Side-chain replacements in an antibody Fv modelled against a DUF559 protein

A lone tryptophan occupies a loop at the site studied here, on a DUF559 domain-containing protein from Microbacterium. Nearby lie an aspartate and an arginine-rich helix. All structures and outcomes below are computed predictions, not laboratory measurements.

Target, possibly one domain of the protein: MESPKETETRLLIVDAGLPEPVVQHEVREGQRLVARIDLAYPQWKIAIEYEGDGHRTDAAQWRRDIQRQRELEDRGWIVIRLTQLDLMDGSGAFLGRLRRAVAMRQA

Starting Fv: VH: EVQLQQSGAELVKPGASVKLSCTASGFTITSYLMHWVKQRPEQGLEWIGRINLKVDIIKYDPKFQGKATITADTSSNSAYLQLSSLTSEDTAVYYCSRQGYFTALDYWGQGTLVTVSA VL: DIQMTQSPSSLSASLGGKVTITCKASQDIYSSVAWYQHKPGKGPRLLIHYASTLQPGIPSRFSGSGSGRDYSFSISNLEPEDIATYYCLQYLLLSTFGGGTKLEIK

Binder residues are marked HC (heavy chain) or LC (light chain) and numbered sequentially along each chain; unmarked residues belong to the target. Each trial modifies the template, the best design so far.

Trial 1. The binder is altered by HC p.Ile57Tyr + LC p.Leu92Gln + LC p.Leu93His, and its predicted grip loosens. HC Tyr57 rests against Asp15, and LC Gln92 hydrogen-bonds to Arg99 and the backbone of Ser91 and Gly92. However, LC His93 only grazes Gly90, and LC Tyr50 and LC Tyr91 leave Arg99. The new polar contacts may not repay the lost packing.

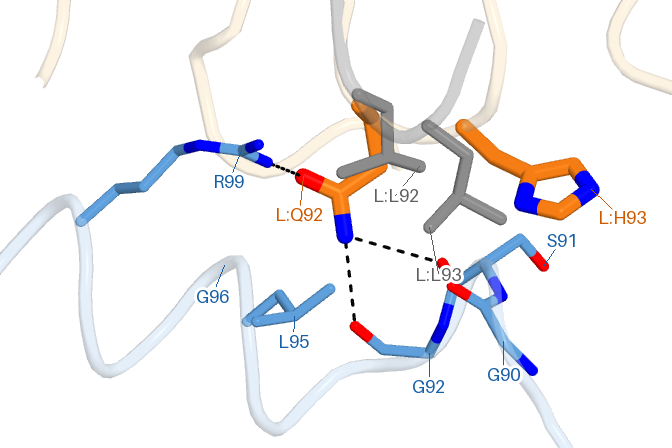
LC p.Leu92Gln + LC p.Leu93His near Ser91, Gly92 and Arg99, with old side chains gray, new ones orange and target residues blue. Dashes in these pictures mark polar contacts in a single prediction; a bond that most other predictions lack is treated as absent in the text.

Trial 2. With HC p.Tyr101Ser + LC p.Tyr50Arg, predicted affinity improves. HC Ser101 gives up the tyrosine's contact with Leu18, keeps Pro19 and hydrogen-bonds to the Gly17 backbone, which a small hydroxyl side chain can approach closely. LC Arg50 retains Ala103 but loses Arg99 and Arg100. Elsewhere, HC Arg50 gains a salt bridge to Asp15. Both replacements enter the template.

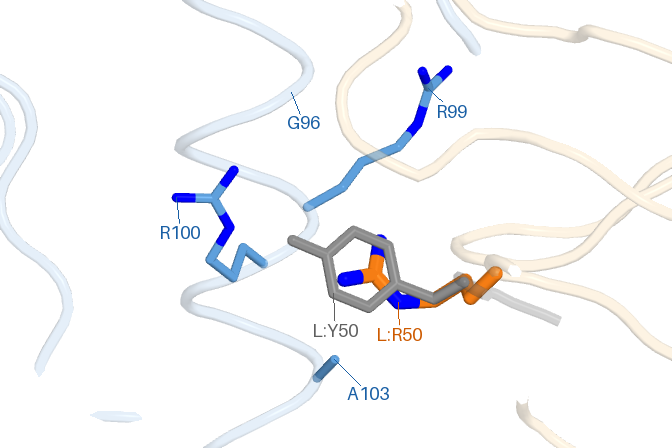
LC p.Tyr50Arg beside Arg99, Arg100 and Ala103.

Trial 3. HC p.Val55Lys + HC p.Ser101Tyr + LC p.Tyr30His yields a binder predicted to hold the target far less firmly. No reliable complex emerges, so the cause is unresolved. In the template, HC Val55 lies against Val14 and Asp15, HC Ser101 bonds to Gly17, and LC Tyr30 covers Ala93 and Gly96.

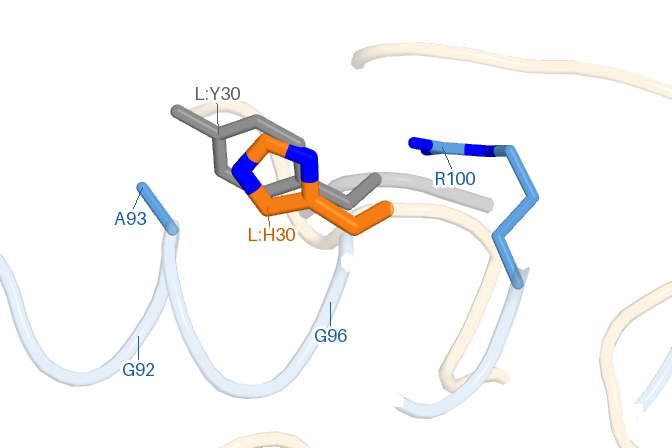
LC p.Tyr30His beside Ala93 and Gly96.

Trial 4. If HC p.Phe102Tyr + LC p.Arg50Tyr is introduced, modelled binding stays about level. HC Tyr102 keeps Pro19 and Trp44 but loses Leu18, Arg99 and Val102, while LC Tyr50 meets Ala103 as the arginine did. The HC Ser101 bond to Gly17 disappears, and LC Ser32 gains one to Arg99. Losses and gains may cancel, and the template stands.

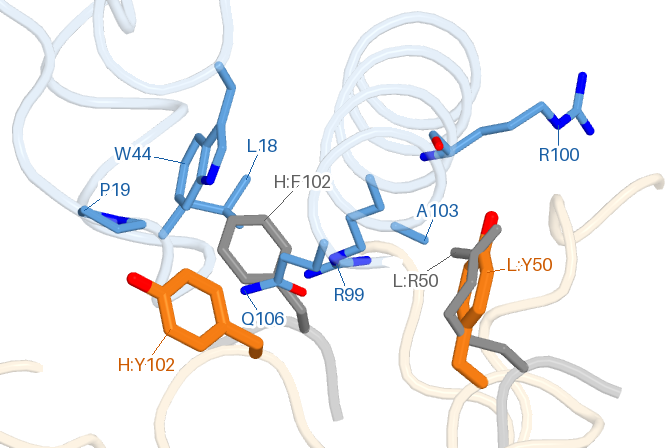
HC p.Phe102Tyr + LC p.Arg50Tyr near Pro19, Trp44 and Ala103.

Trial 5. The expectation for HC p.Ile57Pro is weaker binding. The isoleucine lies against Asp15, whereas proline scarcely reaches it. Proline's shorter reach, or its constraint on the CDR-H2 backbone, could account for the decline.

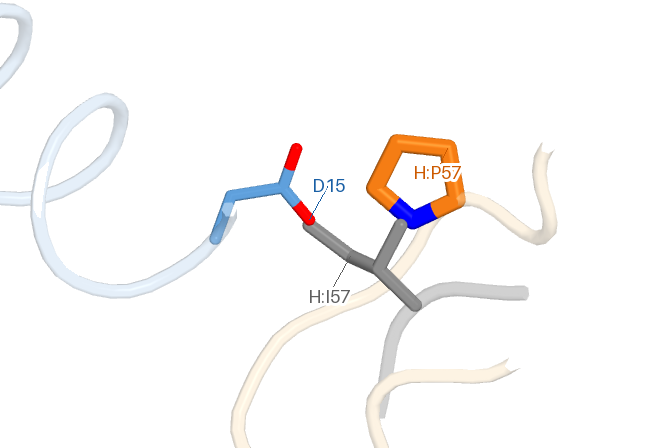
HC p.Ile57Pro beside Asp15.

Trial 6. Consider HC p.Phe102Asp, which severely harms predicted binding and leaves the Fv without a dependable placement. The phenylalanine sits among Leu18, Pro19, Trp44, Arg99 and Val102. A carboxylate is probably too costly to desolvate in this mainly hydrophobic pocket, even with an arginine nearby.

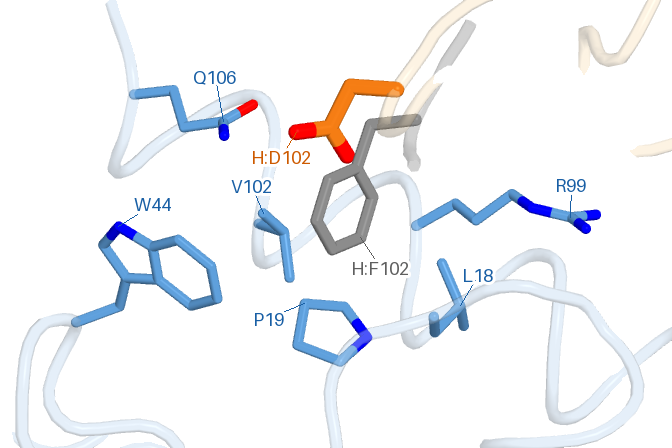
HC p.Phe102Asp laid onto the template's pose, near Leu18, Pro19, Trp44 and Val102.

Trial 7. The binder receives LC p.Leu92Pro, and its predicted grip is greatly loosened, with no trustworthy docking. The leucine contacts Gly92 and hydrogen-bonds through its own backbone to Arg99. Proline may reshape CDR-L3 enough to break that arrangement.

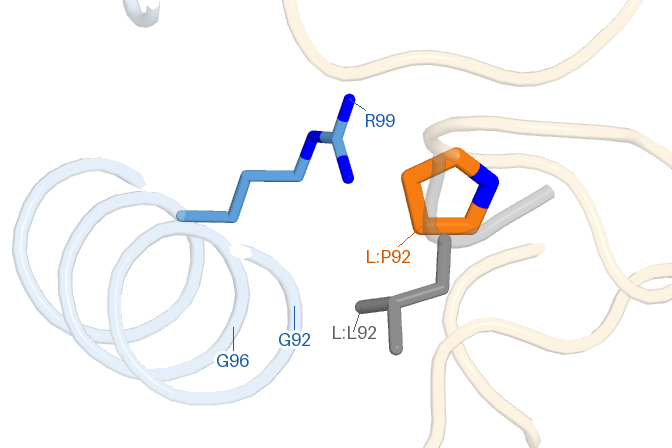
LC p.Leu92Pro laid onto the template's pose, near Gly92 and Arg99.

Trial 8. For HC p.Ile57Leu + HC p.Lys59Gly + LC p.Tyr91Ser, computed affinity worsens sharply, and the binding geometry becomes uncertain. Glycine cannot supply the salt bridge from HC Lys59 to Asp15, a plausible cause. Yet HC Ile57 also contacts Asp15 and LC Tyr91 brushes Arg99, so the effects cannot be separated.

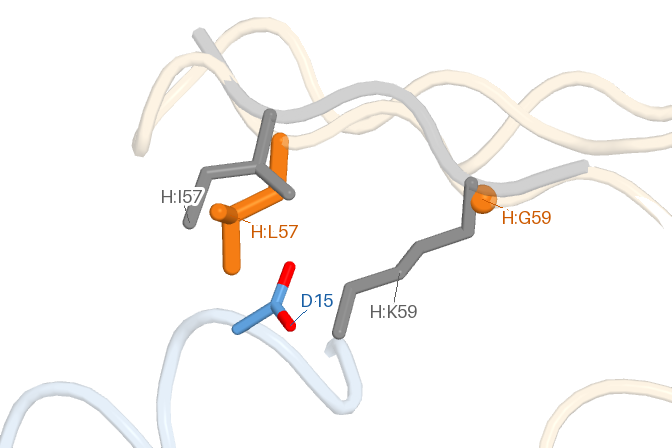
HC p.Ile57Leu + HC p.Lys59Gly laid onto the template's pose, beside Asp15.

Trial 9. LC p.Arg50Tyr alone gives a binder predicted to grip more firmly than the template, and is carried forward. Both side chains touch Ala103, so the contacts offer no explanation, although removing a positive charge near Arg99 and Arg100 may relieve repulsion. By comparison, HC Ser101 appears responsible for the gain in trial 2, and HC Tyr102 appears to offset the benefit of LC Tyr50 in trial 4.

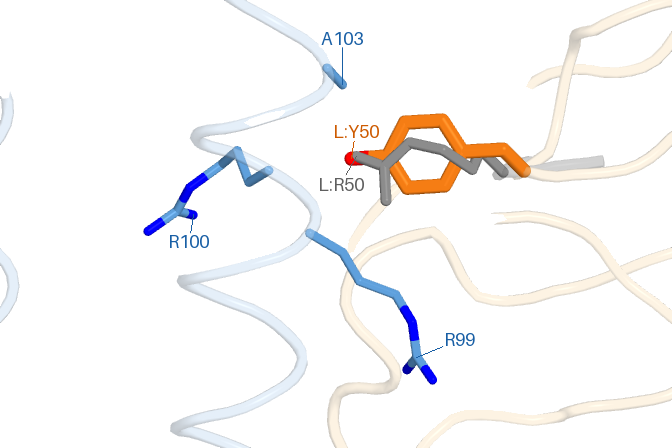
LC p.Arg50Tyr beside Arg99, Arg100 and Ala103.

Trial 10. When HC p.Arg50Glu + HC p.Ser101Trp is made, predicted binding falls steeply. HC Arg50 engages both the carboxylate and the backbone of Asp15; the glutamate holds no stable contact and may repel it. HC Val55 and HC Ile57 also leave Asp15, while HC Trp101 keeps Pro19 without the Gly17 bond. Charge reversal is the likelier cause, though it is not tested alone.

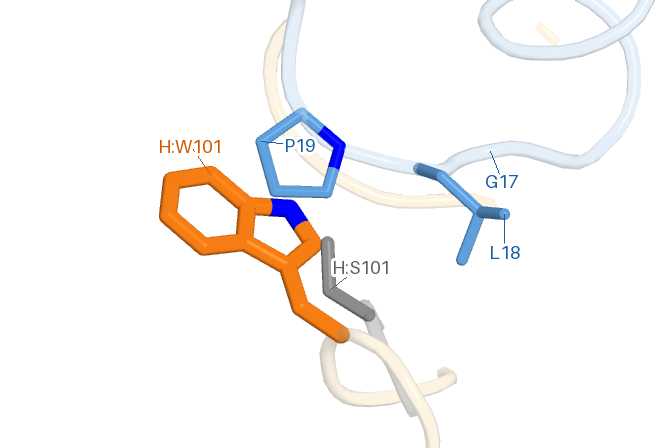
HC p.Ser101Trp beside Gly17, Leu18 and Pro19.

Trial 11. HC p.Ser101Leu + LC p.Tyr30Val is expected to weaken binding greatly. HC Leu101 stays on Pro19 but has no hydroxyl to offer Gly17, and LC Val30 touches Gly96 without reaching Ala93. These small residues leave a flat helix face, which an aromatic ring plausibly covers better than valine. Either replacement may contribute.

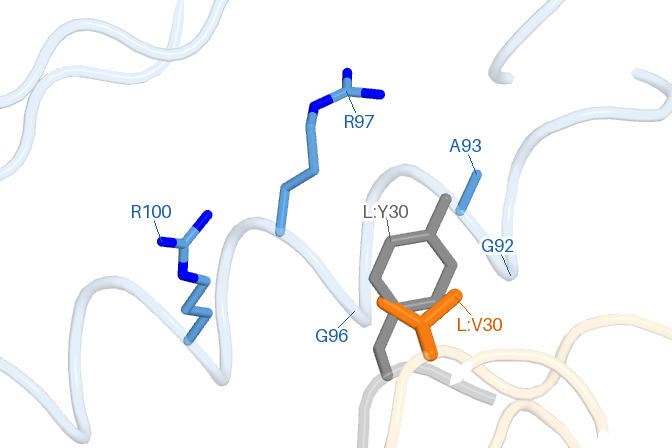
LC p.Tyr30Val beside Ala93 and Gly96.

Trial 12. The next combination, HC p.Asn52Trp + HC p.Ser101Ala + HC p.Phe102Leu, badly hurts predicted binding, and no convincing complex forms. HC Asn52 normally hydrogen-bonds to the backbone of Val14 and Asp15, where a bulky indole may not fit. The Gly17 hydrogen-bond partner and the ring beside Trp44 are removed too, leaving the cause open.

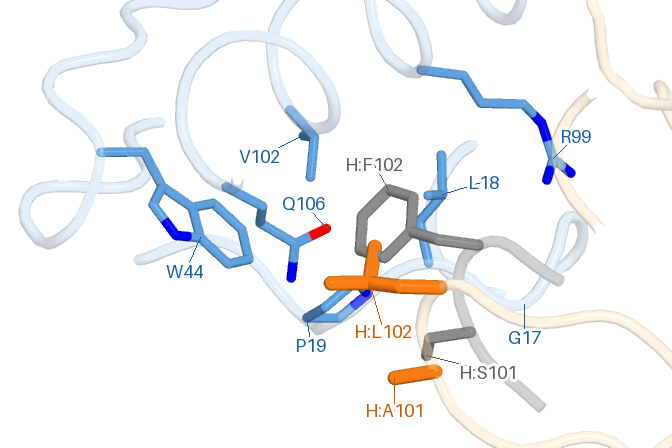
HC p.Phe102Leu + HC p.Ser101Ala near Gly17, Pro19 and Trp44.

Trial 13. The binder is modified by HC p.Lys54Asp + HC p.Lys59Leu + LC p.Tyr91Lys, and its modelled hold slackens drastically, with no settled orientation. HC Lys54 ordinarily leans on Val14, and HC Lys59 pairs with Asp15. The replacements put negative charge near the aspartate, remove one of its partners and add positive charge near Arg99, any of which could be unfavorable.

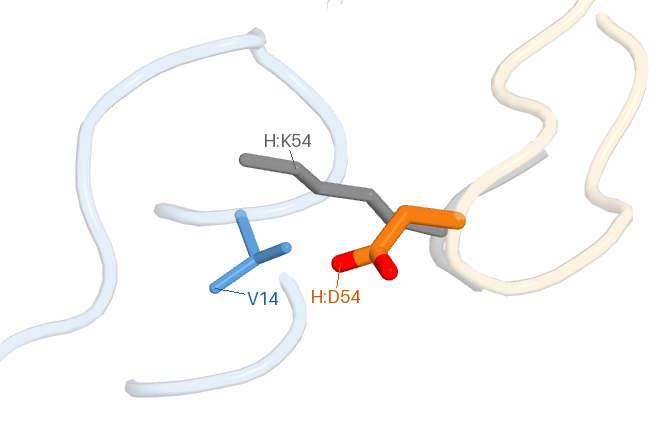
HC p.Lys54Asp laid onto the template's pose, beside Val14.

Trial 14. With HC p.Ser101Tyr + HC p.Phe102Leu + LC p.Leu93Ile, predicted affinity rises, and all three replacements join the template. HC Tyr101 keeps Pro19 without the Gly17 bond, and HC Leu102 retains Pro19, Trp44 and Val102, so neither that bond nor a ring in the pocket seems essential. LC Ile93 settles against Ser91 and Gly92, which the leucine only skims. LC Tyr91 gains a backbone hydrogen bond to Arg99, and HC Val55 reaches Leu11. Closer overall fit may explain the gain, but no single replacement can be credited.

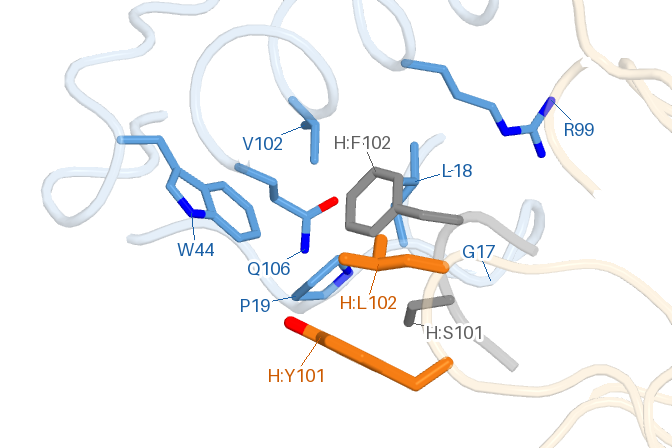
HC p.Phe102Leu + HC p.Ser101Tyr near Pro19, Trp44 and Val102.

Trial 15. HC p.Leu102Tyr + LC p.Ile93Leu produces a binder predicted to grip far less firmly than the template. HC Tyr102 keeps the leucine's partners and adds Gln106, while LC Leu93 shifts from Ser91 and Gly92 to Gly90 and Leu95. A hydroxyl may suit the pocket poorly, consistent with trial 4, and isoleucine's branching may fit the helix better; their shares remain unknown.

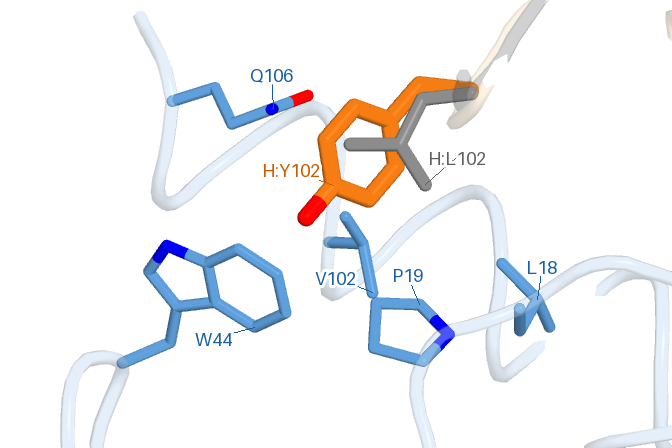
HC p.Leu102Tyr among Pro19, Trp44, Val102 and Gln106.

Trial 16. If HC p.Leu33Phe + HC p.Ile57Val is applied, computed binding goes down. HC Phe33 adds Asp15 to the leucine's contact with Gly17, and HC Val57 still touches Asp15. However, HC Asn52 trades its bonds to the Val14 and Asp15 backbone for one to the Asp15 side chain, and HC Lys54 leaves Val14. The larger ring may be displacing CDR-H2.

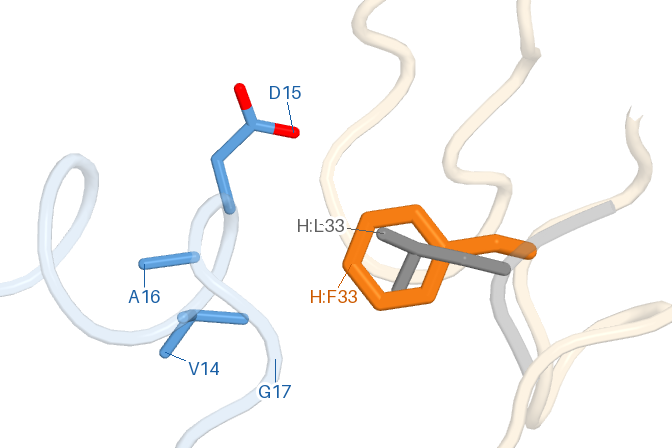
HC p.Leu33Phe beside Asp15 and Gly17.

The best design is that of trial 14. It differs from the start only by HC p.Phe102Leu + LC p.Leu93Ile, yet is predicted to bind far better, with a confidently modelled interface.

Final Fv: VH: EVQLQQSGAELVKPGASVKLSCTASGFTITSYLMHWVKQRPEQGLEWIGRINLKVDIIKYDPKFQGKATITADTSSNSAYLQLSSLTSEDTAVYYCSRQGYLTALDYWGQGTLVTVSA VL: DIQMTQSPSSLSASLGGKVTITCKASQDIYSSVAWYQHKPGKGPRLLIHYASTLQPGIPSRFSGSGSGRDYSFSISNLEPEDIATYYCLQYLILSTFGGGTKLEIK

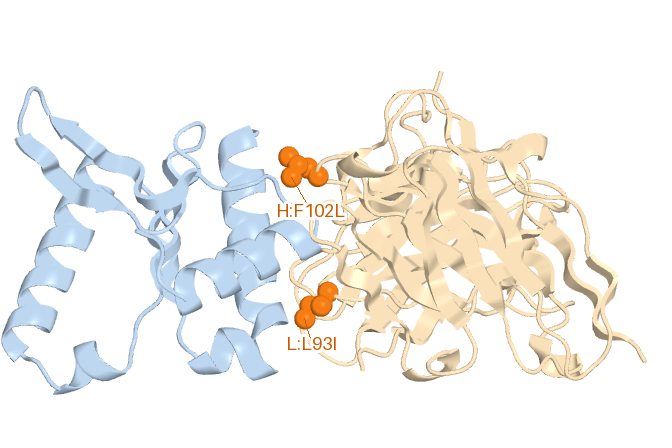
The final complex, with the target pale blue, the binder pale orange and side chains differing from the start as orange spheres.

The predictions favor a binder that holds three regions of this target. Around Val14 and Asp15, they favor positive charge from HC Arg50 and HC Lys59, a compact hydrogen-bond donor at HC Asn52, and packing from HC Leu33, HC Lys54, HC Val55 and HC Ile57. The pocket formed by Pro19, Trp44 and Val102 suits a nonpolar leucine or phenylalanine at HC 102, with serine or tyrosine at HC 101 depending on its neighbors. Along the arginine-rich helix, they favor tyrosines at LC 30 and LC 50, backbone hydrogen bonds from LC Tyr91 and LC Leu92 to Arg99, and isoleucine at LC 93.

The clearest things to avoid are aspartate at HC 102, proline at HC 57 or LC 92, and arginine at LC 50. Tyrosine at HC 102 also appears unfavorable, as does removing positive charge or adding bulk around Asp15, although those replacements are tried only in combination.